# Tuning a nanobody against glutathione S-transferase

The starting design was a 117-residue nanobody, modelled against a patch of helices and loops on its target, glutathione S-transferase. Every structure here was computed, and every verdict on binding is a prediction from a modelled interface, not a measurement.

Target sequence: MKLIGSAASPYVRKVRVVMAEKRLDYQFVFEDVWSDDTTISSANPLGKVPCLIMDGSEAMFDSRVIVEYLDTMSPVGKLIPQQSRERAEVKTWEALADGVMDAGVLWRLEVTWPKRGEGERSQAWVDRQRAKVLAGIAAMSKGLGDKPFCSGIHLSLSDIAVGCALGWITYRFPEIDWRAEHANLAKLYDKLMLRPSFADTQP

Starting nanobody: QWQLVESGGGLVQAGGSLRLSCTASGFTFKIRAAGWYRQTAGNEREWVAFINSSGSTDYADSVKGRFTISRDNAKNTVYLQMNSLKPEDTAVYYCAAILRGTNRLSWGQGTPVTVSS

Backbone model:
Amino acid sequence: MKLIGSAASPYVRKVRVVMAEKRLDYQFVFEDVWSDDTTISSANPLGKVPCLIMDGSEAMFDSRVIVEYLDTMSPVGKLIPQQSRERAEVKTWEALADGVMDAGVLWRLEVTWPKRGEGERSQAWVDRQRAKVLAGIAAMSKGLGDKPFCSGIHLSLSDIAVGCALGWITYRFPEIDWRAEHANLAKLYDKLMLRPSFADTQP
Amino acid sequence: QWQLVESGGGLVQAGGSLRLSCTASGFTFKIRAAGWYRQTAGNEREWVAFINSSGSTDYADSVKGRFTISRDNAKNTVYLQMNSLKPEDTAVYYCAAILRGTNRLSWGQGTPVTVSS
């Protein structure tokens, strides 16, 4: 299997962490989707990473589909429960974490995309995305509470998605001091970082 | 070049105590987070205890109430106080840490602990 991605993408990191936790072998293939020379659209018509190329040359995307498939490939460290309500809870945690990452991406592109002139940038849009990031992090903290992991006593996809979001927010928005405001999230993130899957995939 | 160095392992009778130490040497960086792991022959490393820079701790159920993790920031050292030791605590004990400056996960070489009945 080949994983087309970038080291800075939190969605790519989520796939890489799942690969490591499941002990799955893959080749990482770097792609700069912003380059004029990018070939990403031949694998994903939406021009996005991550994209998984399976051994039959079949392409799979996005990160949510990929991690669900990878969890079925090995019995090692089941990350997504089979029970319908527990599964929905874990997938809702992933949606919350991905939503924080999505808002952060929209925020960053509004400020940094070089083809947007200064008069073409909306502060109101930036403020809306920033508010979503902060509300999403607060919801992560409330939902985690005093539990050892997001969905209970064991590591699941919920924790992996949350960890990728928090790490990426630290990387791209260091002015957001979520560690100081949410001590329980800081504890969770530090626990995740002691795992090779997280330590080896830092942006 | 820095490294994690464990010490304090050895042979002890059941019911006894040991104190393991893990020191980050060669740097002045503070430990962001550290943990203790243990491994028996033929098995995967098992997490035992966790501590971070704010002093938050966590323990595996099998050691709660018997083991205490602590830290000395001035010495860049993490300790594992092991009380009421049982033969099933026999393992090689490994320290793992993330340092603030590098954000790299590093492992010590391991220190063997044998608990005789």

Numbering runs sequentially along each chain rather than by an antibody scheme. The binder's Ala33 (CDR1), Phe50 (CDR2) and Leu105 (CDR3) gathered around target Leu194, while its Ile98 rested on target Met193. Binder Asn52 hydrogen-bonded to target Asp190, and binder Glu44 and Asp58 formed salt bridges with target Arg23 and Lys191, respectively.

Each variant was compared with its parent, the best design up to that point.

## 1. K30R

The K30R variant was predicted to be a stronger binder and became the parent. Neither lysine nor arginine at this CDR1 position kept steady contact with the target, so the contacts did not explain the gain.

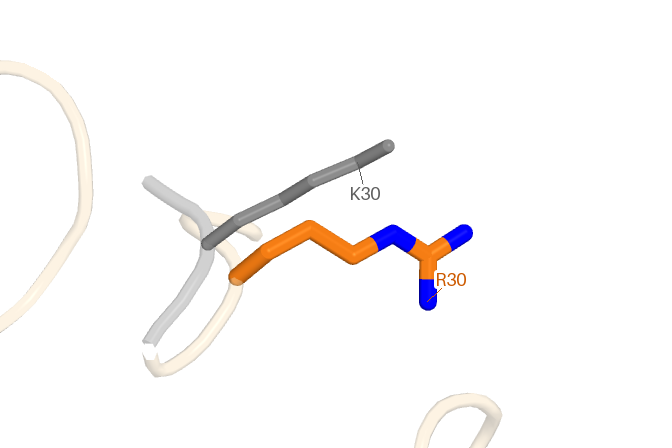
K30R, with the old side chain gray and the new one orange; target residues, blue in close-ups, are too distant to appear here. Here and below, any dashes link polar atoms that lie close in one sampled model; some don't hold up in repeat predictions, and the text doesn't count them.

## 2. F50D

Against the parent, F50D was computed to be far worse. Phe50 in CDR2 had packed against target Lys187, Asp190, Lys191 and Leu194, whereas the variant could not be placed reliably. Aspartate probably removed a broad nonpolar surface while bringing negative charge toward target Asp190.

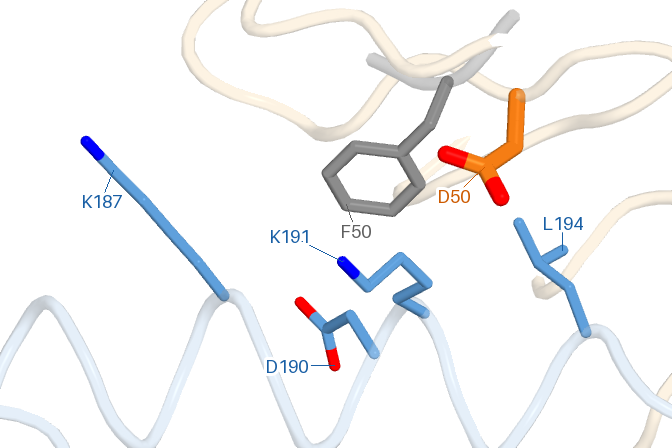
F50D with target Lys187, Asp190, Lys191 and Leu194.

## 3. R32M

With R32M, predicted binding suffered greatly. Arg32 in CDR1 had packed against target Arg179 despite their shared positive charge. Methionine removed that charge pairing, yet left the binding mode uncertain, suggesting that arginine's reach or polar tip outweighed any repulsion.

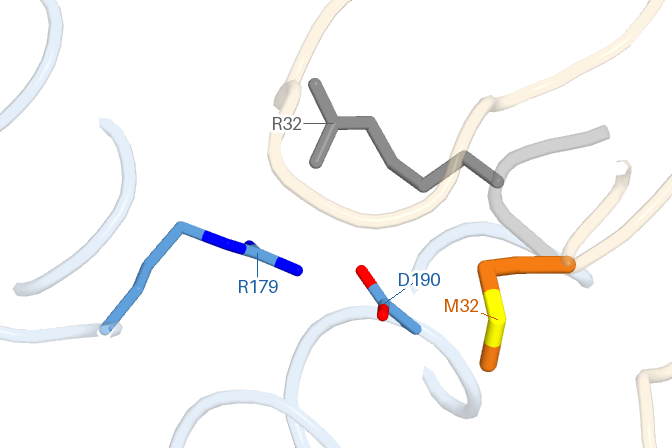
R32M with target Arg179 and Asp190.

## 4. N103Y

The prediction for N103Y was much poorer binding. Asn103 in CDR3 had made a backbone hydrogen bond to target Gln202; with tyrosine, no dependable complex emerged. The large ring may have been hard to fit without moving the loop.

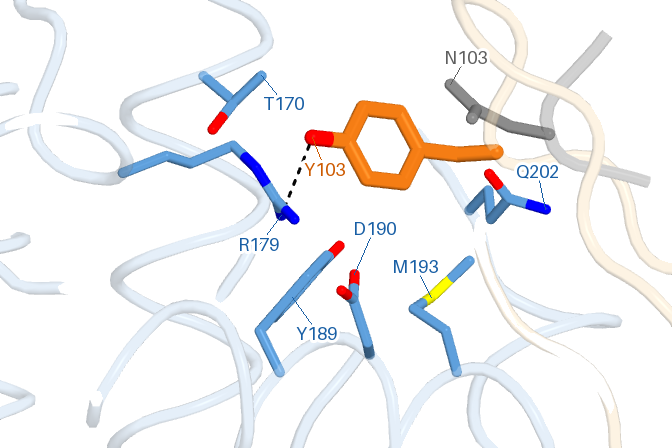
N103Y with target residues including Arg179, Met193 and Gln202.

## 5. I98L

Carrying I98L, the nanobody was expected to bind far worse than the parent. Ile98 in CDR3 had packed against target Met193 and Leu194. Leucine kept only Met193, and binder Asn52 lost its hydrogen bond to target Asp190. The two side chains are isomers, so shape probably mattered more than hydrophobicity alone.

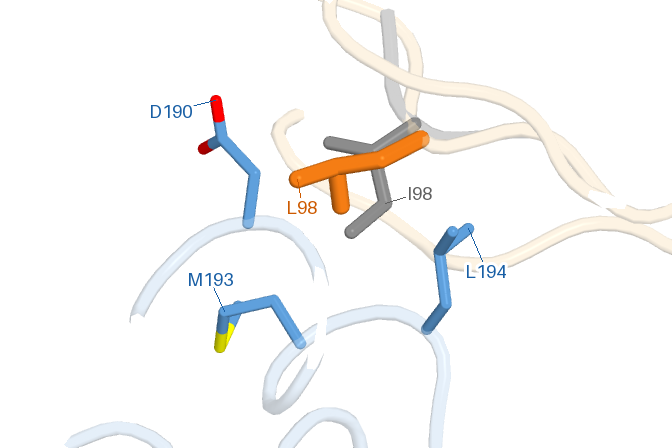
I98L with target Asp190, Met193 and Leu194.

## 6. A96V

Modelled with the target, A96V seemed about the same as a binder and was not kept. Ala96 in CDR3 had only grazed target Leu194. Valine packed against it, and binder Asp58 gained packing with target Lys191, but the added contact brought no clear predicted benefit.

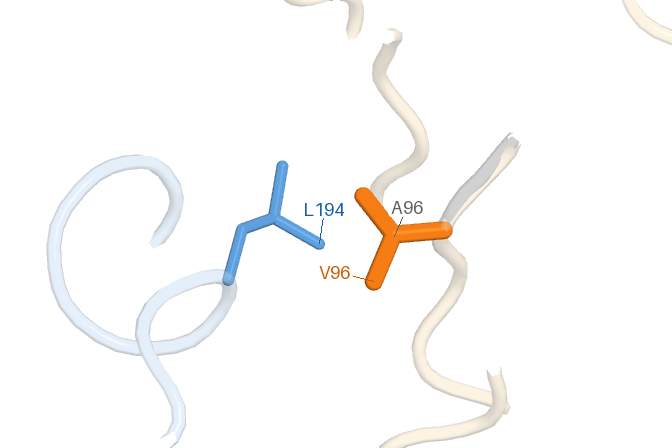
A96V with target Leu194.

## 7. G35P

Relative to the parent, G35P came out far worse in the prediction. Gly35 in CDR1 had lightly brushed target Leu194, and the proline variant had no trustworthy placement. Proline restricts the backbone and lacks an amide hydrogen, so it may have distorted the strand supporting the binding face.

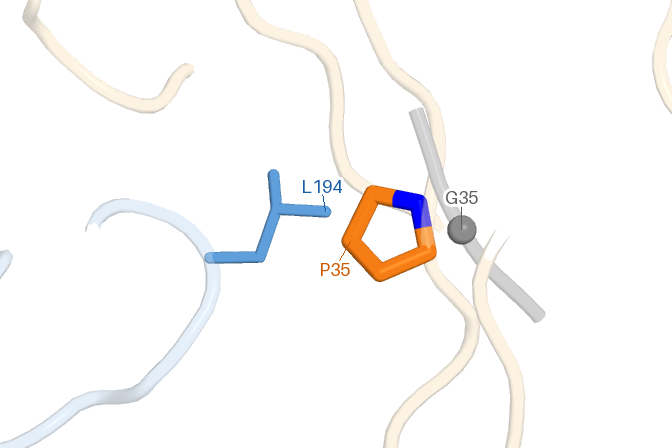
G35P with target Leu194.

## 8. N103P

Predicted binding suffered with N103P, though less than with tyrosine. The backbone hydrogen bond to target Gln202 survived, leaving the decline unexplained by contacts. Both replacements suggested that this CDR3 position depended on asparagine's compact polar side chain or the loop shape it allowed.

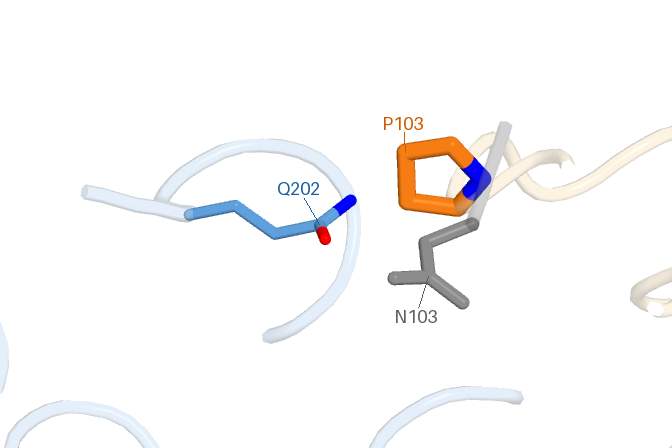
N103P with target Gln202.

## 9. I98M

For I98M, the computed result was much weaker binding. Isoleucine's packing against target Met193 and Leu194 gave way to an uncertain complex. Methionine is nonpolar but flexible and, like leucine, lacks the branch next to the backbone that may have made isoleucine fit.

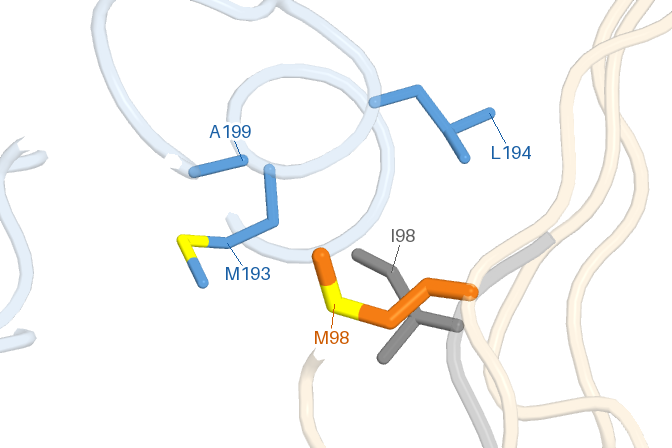
I98M with target Met193, Leu194 and Ala199.

## 10. A33N

With A33N, the nanobody was predicted to bind far less well than the parent. Ala33 in CDR1 had nestled against target Asp190 and Leu194, but the variant found no convincing fit. A space suited to a methyl group probably could not take a larger, polar amide.

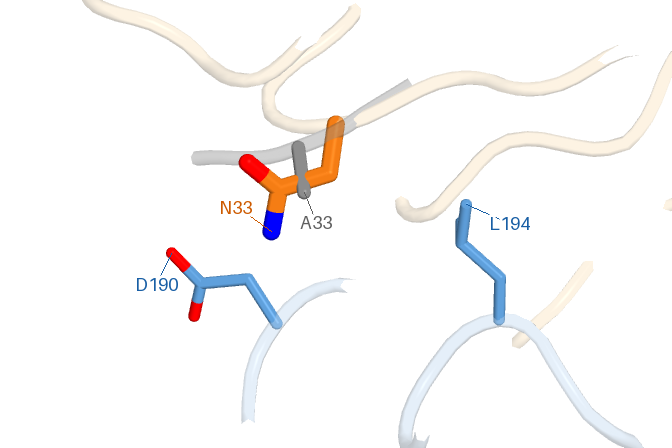
A33N with target Asp190 and Leu194.

## 11. L105E

The modelled L105E variant appeared to be a much weaker binder. Leu105 in CDR3 had covered target Leu194, Pro196 and Ala199; with glutamate, the binder's position was unresolved. Those nonpolar side chains likely offered nothing to offset the cost of stripping water from a charge.

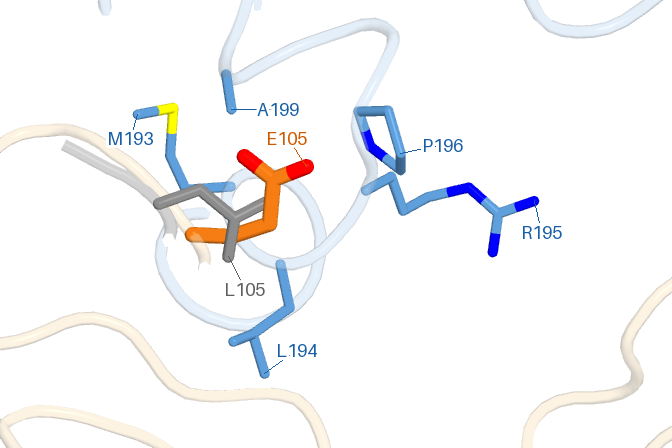
L105E with target residues including Leu194, Pro196 and Ala199.

## 12. I98Y

Compared with the parent, I98Y was predicted to be far worse. No reliable arrangement replaced isoleucine's contacts with target Met193 and Leu194. The bulky, flat ring presumably mismatched a site that had already disfavored subtler changes of shape.

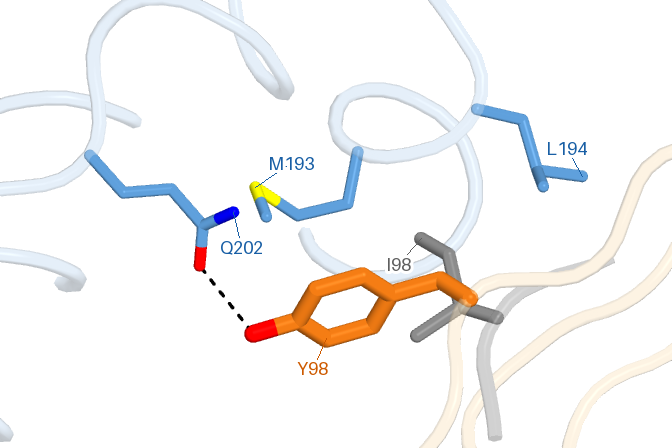
I98Y with target Met193, Leu194 and Gln202.

## 13. T57P

With T57P, computed binding declined. This CDR2 position kept its backbone hydrogen bond to target Lys187, and binder Ser56 gained a hydrogen bond to the same lysine. However, binder Asn52 lost both its hydrogen bond and its packing with target Asp190. Proline may have shifted the loop, trading away the more valuable interaction.

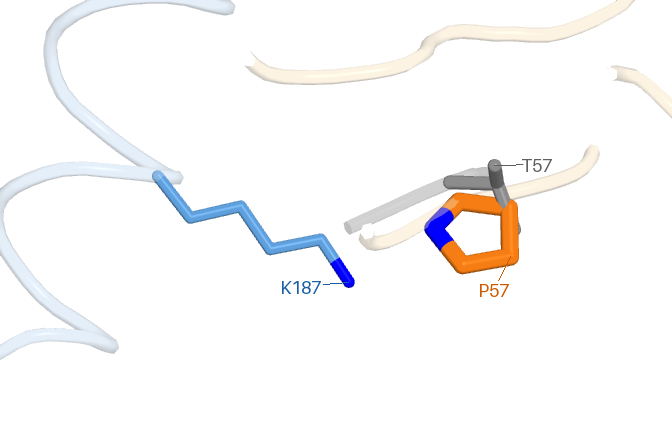
T57P with target Lys187.

## 14. S54A

The prediction for S54A was improved binding, and the change joined K30R in the parent. Neither serine nor alanine at this CDR2 position touched the target consistently. An effect on loop conformation was possible, but the contacts offered no explanation.

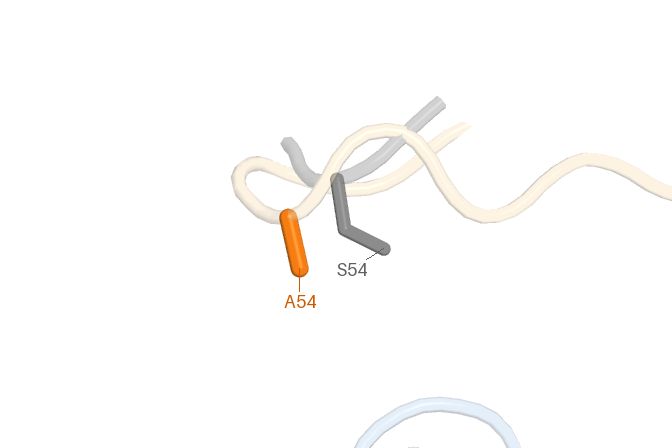
S54A, with no target residue near enough to draw.

## 15. S53D

Carrying S53D, the nanobody was expected to bind better than the parent, and this change was also kept. Ser53 in CDR2 had made no lasting target contact, while aspartate sat near the like charge of target Asp190, which did not account for a gain. Attraction to nearby target Arg179 might have compensated, although no salt bridge was identified.

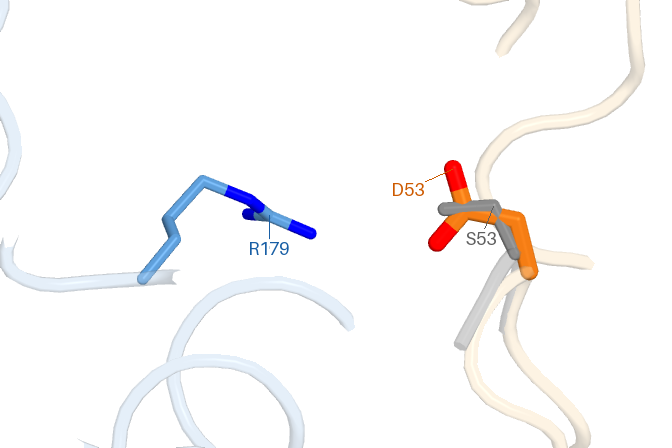
S53D with target Arg179.

## 16. I98F

In the modelled complex, I98F looked like a far weaker binder. Phenylalanine retained packing with target Met193 and reached Gln202, but lost Leu194. Since the ring fared badly even without tyrosine's hydroxyl, shape again seemed the likely cause.

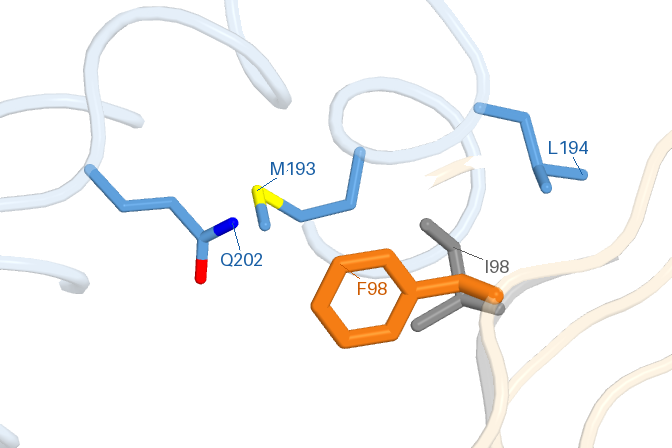
I98F with target Met193, Leu194 and Gln202.

## 17. A97V

Set against the parent, A97V was computed to be roughly equivalent and was not carried forward. Alanine and valine at this CDR3 position both merely skimmed target Leu194, so the extra bulk apparently added little to the interface.

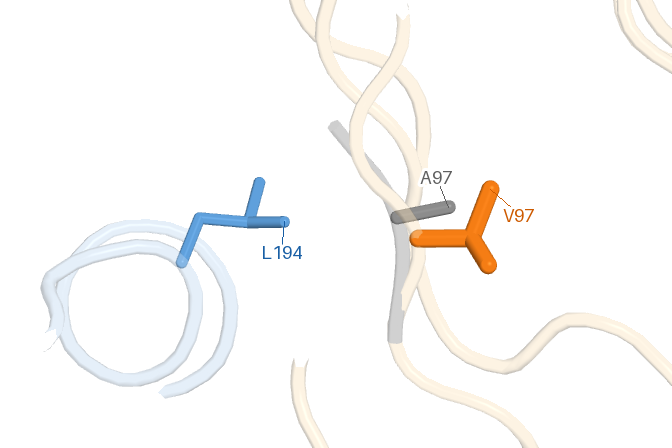
A97V with target Leu194.

## The resulting design

The best design combined K30R, S53D and S54A. It was predicted to bind far better than the start, with a confidently modelled interface that preserved the original contacts.

Final sequence: QWQLVESGGGLVQAGGSLRLSCTASGFTFRIRAAGWYRQTAGNEREWVAFINDAGSTDYADSVKGRFTISRDNAKNTVYLQMNSLKPEDTAVYYCAAILRGTNRLSWGQGTPVTVSS

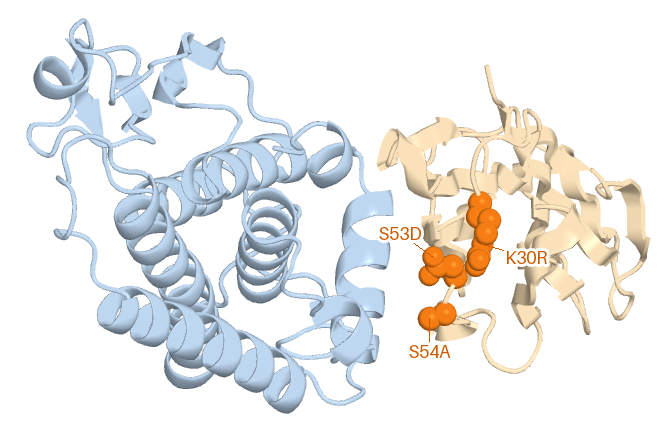
The whole final complex, with the target pale blue, the binder pale orange and the side chains changed by K30R, S53D and S54A as orange spheres.

## What this target wants from a binder

The predictions favored closely fitted nonpolar side chains around target Met193 and Leu194. On the binder, that meant a small alanine at 33, an aromatic ring at 50, leucine at 105 and specifically isoleucine at 98, where leucine, methionine, tyrosine and phenylalanine all fared far worse.

Around that core, they favored keeping binder Arg32 against target Arg179, binder Asn52 bonded to target Asp190 and binder Asn103 beside target Gln202. The salt bridges from binder Glu44 and Asp58 persisted, though neither position was varied. Predicted gains came from positions that began without steady target contact, with arginine preferred at binder position 30, aspartate at 53 and alanine at 54.

The predictions argued against charged or polar replacements in the core, proline at binder positions 35, 57 or 103, and tyrosine at 103. Valine at 96 or 97 was tolerated without benefit. They also cautioned against judging by charge alone, since binder Arg32 and Asp53 were both favored despite sitting near like charges on the target.